# Mutating a minibinder against a Burkholderia LysR family regulator

The target is a LysR family transcriptional regulator from Burkholderia.

Target sequence: MNLLEAMRVFVAVVEHGGLSGAASELKLDEAQVSDRIDCLERYLGCRLLQCRVHDVACTDAGVAFHVCCRRTLSAVEQAIDSAGAQAPDAHDTAHCTDFPPPGAARASSQRLSP

Starting minibinder: SSFEEWLKKLDERIEKFKSPEDLEEIIKIVSQAGEFPKVVLFIEVFALLMQKVKSRKEKERILKILKEAMKKHIKSPEQIEEGIRIIEELFKKL

In silico complex, binder last:
Amino acid sequence: MNLLEAMRVFVAVVEHGGLSGAASELKLDEAQVSDRIDCLERYLGCRLLQCRVHDVACTDAGVAFHVCCRRTLSAVEQAIDSAGAQAPDAHDTAHCTDFPPPGAARASSQRLSP
Amino acid sequence: SSFEEWLKKLDERIEKFKSPEDLEEIIKIVSQAGEFPKVVLFIEVFALLMQKVKSRKEKERILKILKEAMKKHIKSPEQIEEGIRIIEELFKKL
């Protein structure tokens, strides 16, 4: 499990208010986003979302996890930036819908992952 | 909420951090997260402290202490391994 990537997927779902916006941002389909949330919940041993149809509804753990995800991801990125490293594009965590991502997970490989 | 009050308590201890001896109280607060994924909190604490502490020797002490805290307070070996991998990778970039 890539924990930091899974946290980014979860944050996108919560902040877009649904799977559709997160899927568009991450260049995944909704089933892939839902799957990654399922894997994250199984990995953590707790349920984070109560409902994923139409509107996202967080459990109490999901609300708190969202706060922690934002804080942790920010702290990690700032620590790396302070060390003079380039922005932390996680090597095998892709990103990004609105960035010119070389497809899903194009760290330094070909222009696109499947 | 009680979670927000608990996070405030954690933030206050991190803000007042001066030396690795202060980690004992921070770890105690994290260990009281209940069913919360403590691994995420330990990663955050490490990342914040790496920005506050300048001495490489102190950074290394903090790394060792937090690795032991993860082993002590987290039951899942998979979570322990991932948490340690993340903070070790972060430490190498510093």
């Amino acid at each position: 499990m890539n924990l930091l990537e899974a946290m980014r997927v979860f944050v996108a779902v919560v902040e877009h208010g649904g799977l559709s916006g997160a899927a568009s941002e991450l260049k995944l389909d909704e089933a892939q986003v839902s799957d990654r949330i399922d894997c994250l919940e199984r990995y953590l041993g707790c349920r984070l979302l109560q409902c994923r149809v139409h509107d996202v509804a967080c459990t109490d753990a999901g609300v708190a996890f969202h706060v922690c995800c934002r804080r942790t991801l920010s702290a990690v990125e700032q620590a790396i930036d302070s060390a003079g490293a380039q922005a932390p594009d996680a090597h095998d965590t892709a990103h990004c819908t609105d960035f010119p991502p070389p497809g899903a997970a194009r760290a330094s490989s070909q222009r696109l992952s499947p | 909420s009680s979670f927000e009050e608990w996070l405030k308590k954690l933030d206050e201890r991190i803000e007042k951090f001066k030396s690795p001896e202060d980690l004992e109280e921070i770890i105690k607060i994290v260990s009281q997260a209940g069913e919360f994924p403590k691994v995420v909190l330990f990663i955050e604490v490490f990342a914040l402290l790496m920005q506050k502490v300048k001495s490489r020797k102190e950074k290394e002490r903090i790394l060792k202490i937090l690795k032991e805290a993860m082993k002590k307070h987290i039951k899942s070996p998979e979570q322990i391994e991932e948490g340690i991998r993340i903070i070790e990778e972060l430490f190498k970039k510093l």

All structures and effects described here are computed, and none has been confirmed by experiment.

## Round 1: p.Phe3Val

Consider p.Phe3Val, which is predicted to leave binding about the same. In binder helix 1, Phe3 rests against target Ala64 and Cys68, whereas the smaller valine reaches only Ala64. The ring's contact with Cys68 thus seems dispensable. The starting design remains the template, the best design so far, on which the next mutation is made.

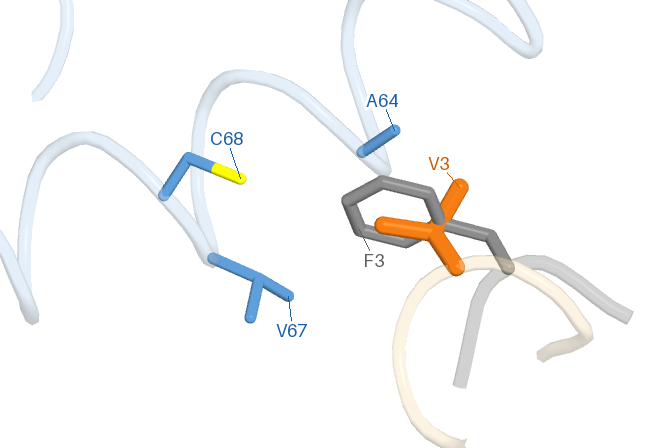
The p.Phe3Val site with target Ala64, Val67 and Cys68, showing the old side chain in gray, the new one in orange and target residues in blue. The close-ups each come from a single predicted structure, whose polar contacts are dashed; the description keeps to bonds found in a majority of the models.

## Round 2: p.Asp11Glu

In the calculations, p.Asp11Glu is predicted to weaken binding. Both acids form a salt bridge from helix 1 to target Arg71, and binder Glu78 even gains a contact with target Tyr43, so the contacts do not explain the loss. Perhaps the longer, more flexible glutamate is costlier to hold in place. The template keeps Asp11.

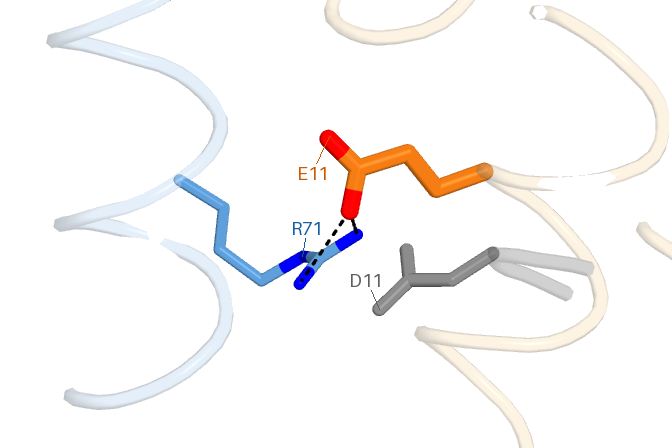
The p.Asp11Glu site beside target Arg71.

## Round 3: p.Met50Ile

What is modeled here is p.Met50Ile, and it appears to enhance binding. Met50, in binder helix 3, has no steady target contact, and isoleucine only grazes target Ala79. So light a touch explains little, although a stiffer, branched side chain may settle better at the edge of the interface. Ile50 enters the template.

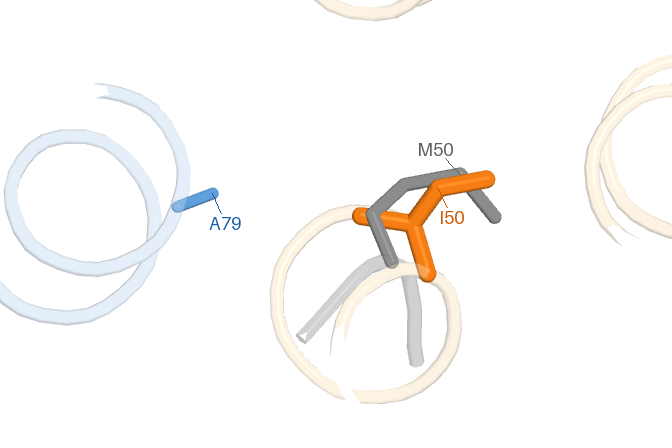
The p.Met50Ile site near target Ala79, with the old binder laid onto the new pose.

## Round 4: p.Trp6Leu, p.Lys93Leu and p.Leu94Gln

The mutations p.Trp6Leu, p.Lys93Leu and p.Leu94Gln are evaluated together, and the predicted effect on binding is favorable. Position 6, in helix 1, makes no lasting target contact before or after. In helix 5, Lys93 brushes target Ile80 and Ala83, while its replacement lies against target Phe99. The terminal Leu94 packs against target Ala83, whereas glutamine only skims Ala79 and Ala83.

Elsewhere, binder Leu7 gains target Cys68, and binder Pro37 loses target Phe65. Pairing leucine with an aromatic ring is a plausible benefit, but no single mutation can be credited. All three join the template.

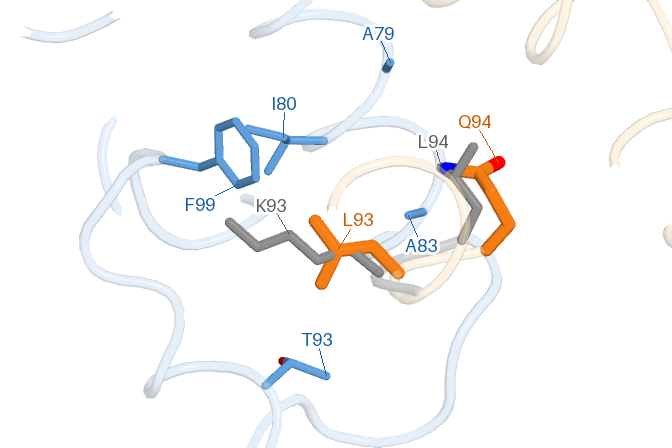
The p.Lys93Leu and p.Leu94Gln sites with target Ala79, Ile80, Ala83 and Phe99, the old binder superposed on the new pose.

## Round 5: p.Pro37Leu

The mutation p.Pro37Leu makes predicted binding stronger. Proline, early in binder helix 3, contacts target Leu44; leucine instead nestles among target Ala64, Phe65 and Cys68. Its neighbors adjust: binder Phe36 trades target Ala64 and Cys68 for Cys46 and Ala61, binder Phe3 gains target Val67, and binder Leu7 loses Cys68.

The likely gain is fuller coverage of this nonpolar patch, though removing proline may also ease the backbone. Leu37 is carried forward.

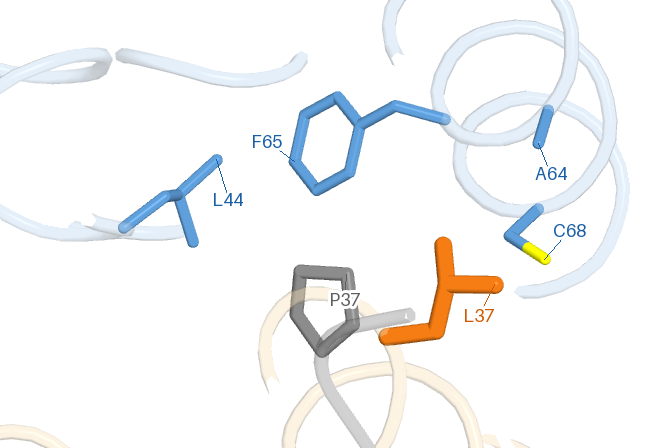
The p.Pro37Leu site with target Leu44, Ala64, Phe65 and Cys68.

## Round 6: p.Ile80Val

Consider p.Ile80Val, which is expected to leave binding alone. Neither residue at this position in binder helix 5 holds a contact with the target, so trimming one carbon presumably goes unnoticed at the interface. The template is unchanged.

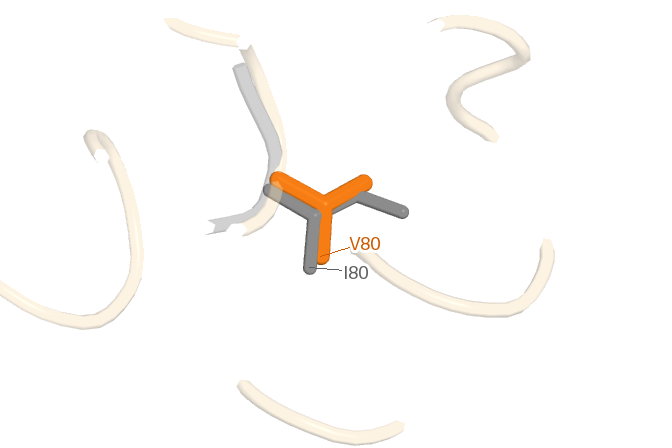
The binder's p.Ile80Val site, with no target residue near enough to draw.

## Round 7: p.Leu41Trp

In the calculations, p.Leu41Trp leaves predicted binding essentially unchanged. Both side chains reach from helix 3 to target Cys68, while binder Ile86 loses its contact with target Leu3. The large indole apparently fits but finds no new partner. The template retains Leu41.

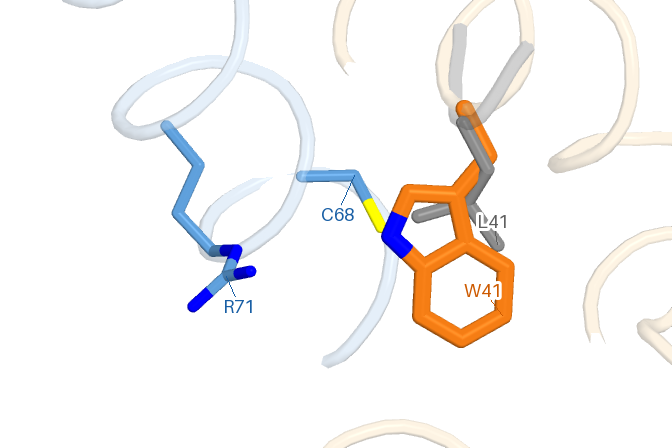
The p.Leu41Trp site with target Cys68 and Arg71.

## Round 8: p.Gln51Met

The case modeled next is p.Gln51Met, and it appears to leave binding unaffected. Gln51, in helix 3, lies against target Gln78 and Ala79. Methionine keeps both and adds Ser82, but a nonpolar side chain may gain little in these partly polar surroundings. Gln51 stays.

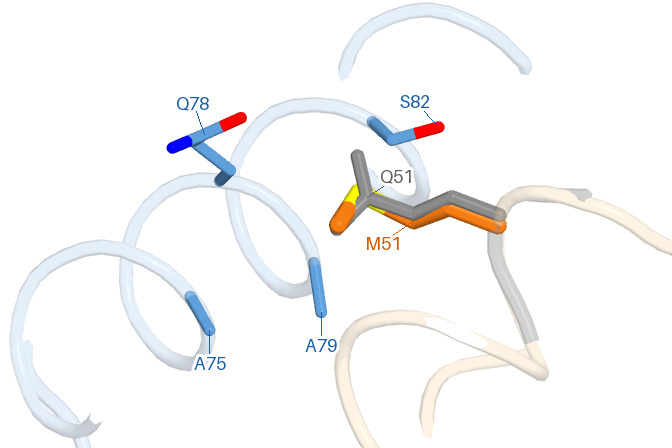
The p.Gln51Met site with target Ala75, Gln78, Ala79 and Ser82.

## Round 9: p.Gln51Glu

When p.Gln51Glu is evaluated for its effect on binding, the prediction is neutral. Glutamate keeps target Ala79, gives up Gln78 and forms a hydrogen bond to Ser82. That bond may merely repay the lost contact and the cost of drawing a charge away from water. The template stands.

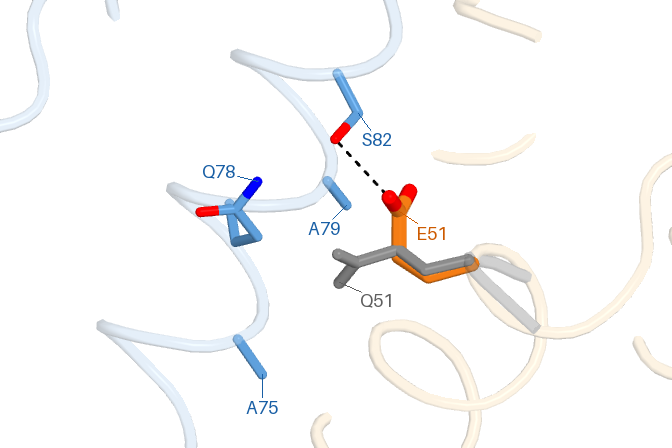
The p.Gln51Glu site with target Ala75, Gln78, Ala79 and Ser82.

## Round 10: p.Leu10Ala, p.Leu41Val and p.Leu90Phe

Together, p.Leu10Ala, p.Leu41Val and p.Leu90Phe make predicted binding weaker. Alanine in helix 1 loses Leu10's faint contact with target Arg71, and Val41 scarcely reaches target Cys68. In helix 5, Phe90 keeps target Val76 but exchanges Phe99 for Ile80. Binder Phe3 also loses target Val67, and the salt bridge from binder Arg85 to target Asp98 disappears.

Shrinking two leucines while enlarging a third may disturb how the helices pack, but the effects cannot be separated. None is kept.

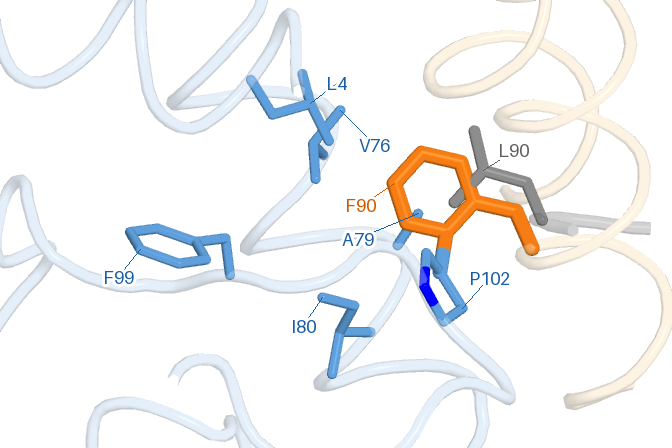
The p.Leu90Phe site with nearby target residues, including Leu4, Val76, Ile80 and Phe99.

## Round 11: p.Glu78Lys, p.Glu89Gln and p.Leu93Tyr

Consider p.Glu78Lys, p.Glu89Gln and p.Leu93Tyr, which jointly leave predicted binding much as it is. All lie in helix 5. Glu78's packing against target Tyr43 gives way to a backbone hydrogen bond with the same residue, Gln89 preserves the contact with target Phe99, and Tyr93 moves from Phe99 to target Ile80. Neither negative charge seems essential, although opposing effects could cancel. The template is retained.

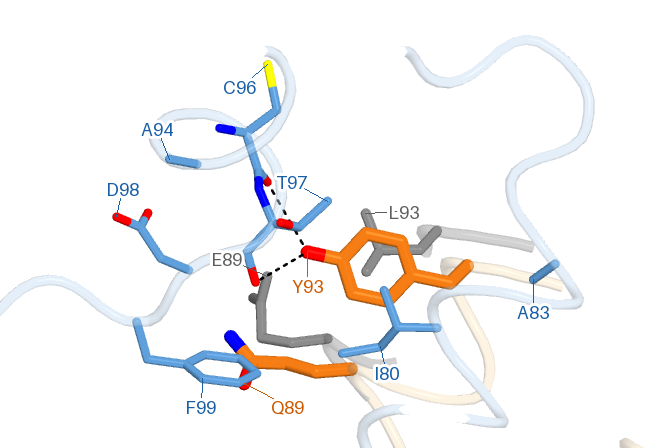
The p.Leu93Tyr and p.Glu89Gln sites with target residues including Ile80, Ala83, Asp98 and Phe99.

## Round 12: p.Leu90Ile

The calculations predict that p.Leu90Ile leaves binding about the same. Isoleucine holds target Val76 but loses Phe99, and binder Arg85 again parts from target Asp98. Since both losses are tolerated here, they are unlikely on their own to account for round 10. Leu90 remains.

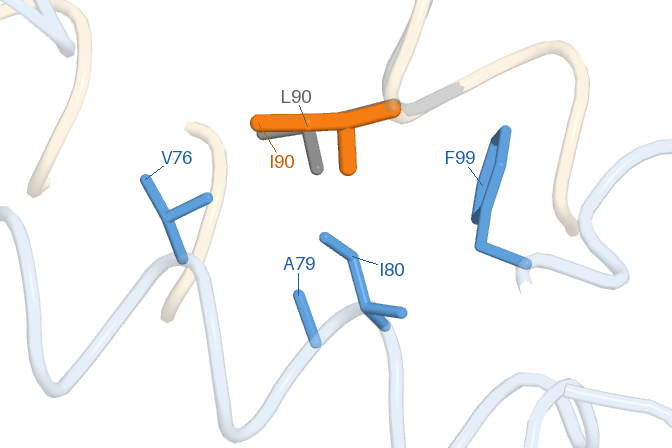
The p.Leu90Ile site with target Val76, Ala79, Ile80 and Phe99.

## Round 13: p.Phe3Ile, p.Leu37Val and p.Lys59Thr

What is modeled here combines p.Phe3Ile, p.Leu37Val and p.Lys59Thr, and binding appears unaffected. Ile3 keeps target Ala64 and Cys68 but loses Val67, Val37 keeps target Phe65 and Cys68 but loses Ala64, and Thr59, in helix 4, lacks lysine's glancing contact with target Gln86.

Binder Phe36 takes up Ala64, perhaps compensating for the smaller valine. Binder Ile50 settles against target Ala79, binder Gln51 hydrogen bonds to the backbone of target Ala75, and the salt bridge to target Asp98 is lost. The template does not change.

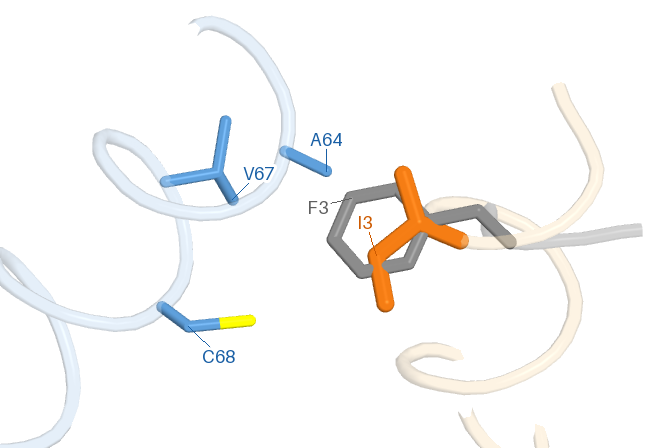
The p.Phe3Ile site with target Ala64, Val67 and Cys68.

## Round 14: p.Asp11Tyr, p.Ile43His and p.Gln79Leu

The set p.Asp11Tyr, p.Ile43His and p.Gln79Leu is evaluated, and the predicted effect on binding is strongly unfavorable. The variant cannot be placed reliably on the target, so only the old contacts can guide an explanation. Asp11 pairs with target Arg71, Ile43 in helix 3 sits against target Thr72, and Gln79 in helix 5 both contacts target Tyr43 and hydrogen bonds to its backbone.

Tyrosine lacks the charge, histidine brings a polar ring to a packing site, and a leucine side chain cannot hydrogen bond. Any or all could be responsible, and the set is discarded.

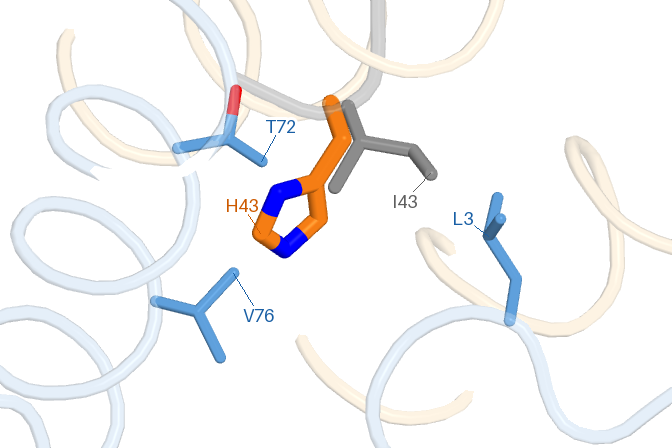
The p.Ile43His site with target Leu3, Thr72 and Val76, the variant laid onto the template's pose.

## Round 15: p.Gln51His

The mutation p.Gln51His makes predicted binding little different. Histidine keeps target Ala79 and swaps Gln78 for Ser82, while binder Arg85 loses its bridge to target Asp98. With methionine and glutamate also neutral, position 51 looks permissive. The template keeps glutamine.

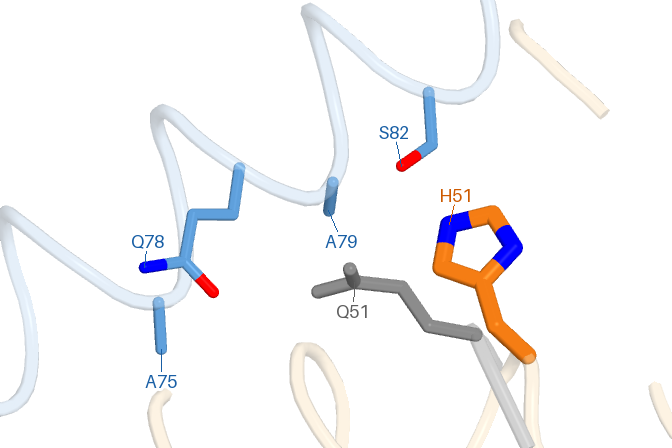
The p.Gln51His site with target Ala75, Gln78, Ala79 and Ser82.

## Round 16: p.Glu44Asp

Consider p.Glu44Asp, which is expected to have little effect on binding. The shorter acid in helix 3 still contacts target Arg71 and Thr72 and keeps the salt bridge to Arg71, which probably explains the tolerance. Binder Ile50 gains packing with target Ala79, and binder Gln51 a hydrogen bond to the backbone of target Ala75, without evident benefit. Glu44 stays.

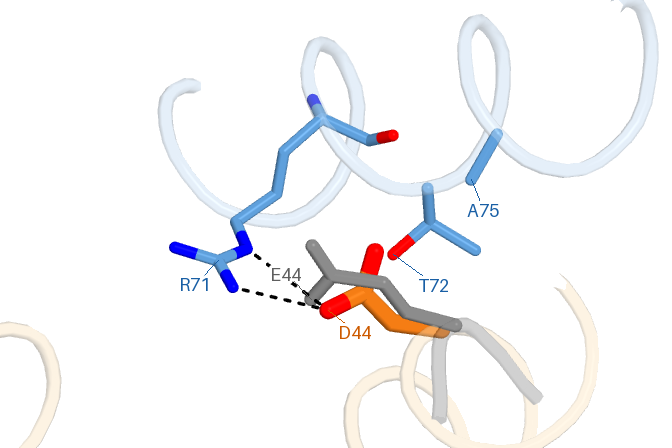
The p.Glu44Asp site with target Arg71, Thr72 and Ala75.

## The resulting design and what the target wants

The best design is the template from round 5, carrying p.Trp6Leu, p.Pro37Leu, p.Met50Ile, p.Lys93Leu and p.Leu94Gln. It is predicted to bind far better than the starting design, and its interface is modeled with confidence.

Final sequence: SSFEELLKKLDERIEKFKSPEDLEEIIKIVSQAGEFLKVVLFIEVFALLIQKVKSRKEKERILKILKEAMKKHIKSPEQIEEGIRIIEELFKLQ

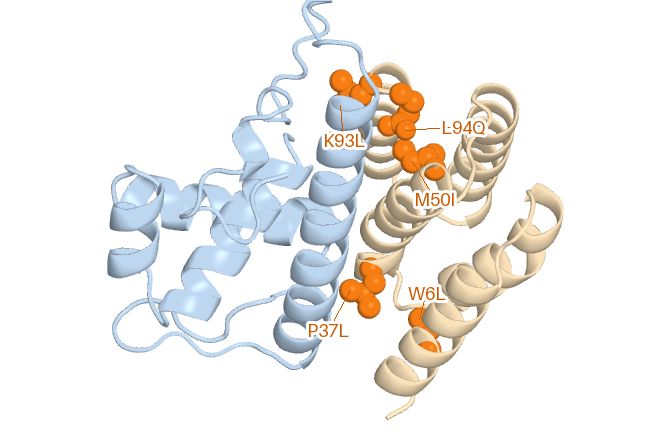
The whole final complex, with the target pale blue, the binder pale orange and side chains that differ from the start as orange spheres.

The predictions favor a largely nonpolar face on binder helix 3. Phe36, Leu37, Val40 and Leu41 cover the patch around target Phe65 and Cys68, while binder Ile43, Ala47 and Leu48 continue along target Thr72, Ala75 and Val76. Of these, positions 36, 40, 47 and 48 are untested. The clearest preferences are leucine over proline at 37 and isoleucine over methionine at 50.

Beside this face, the favored design offers target Arg71 two acids: aspartate is preferred to glutamate at 11, and either serves at 44. Helix 5 adds hydrogen bonds from Gln79 and Glu82 to the target backbone, and nonpolar contacts from Ile86, Leu90 and Leu93 to target Leu3, Leu4, Val76 and Phe99.

Binder positions 3, 51 and 80 tolerate the substitutions tried, and extra bulk at 41 brings no predicted gain. The predictions disfavor shrinking Leu10 and Leu41 while enlarging Leu90 and, most of all, giving up the charge at 11, the aliphatic side chain at 43 and the hydrogen bond donor at 79 together.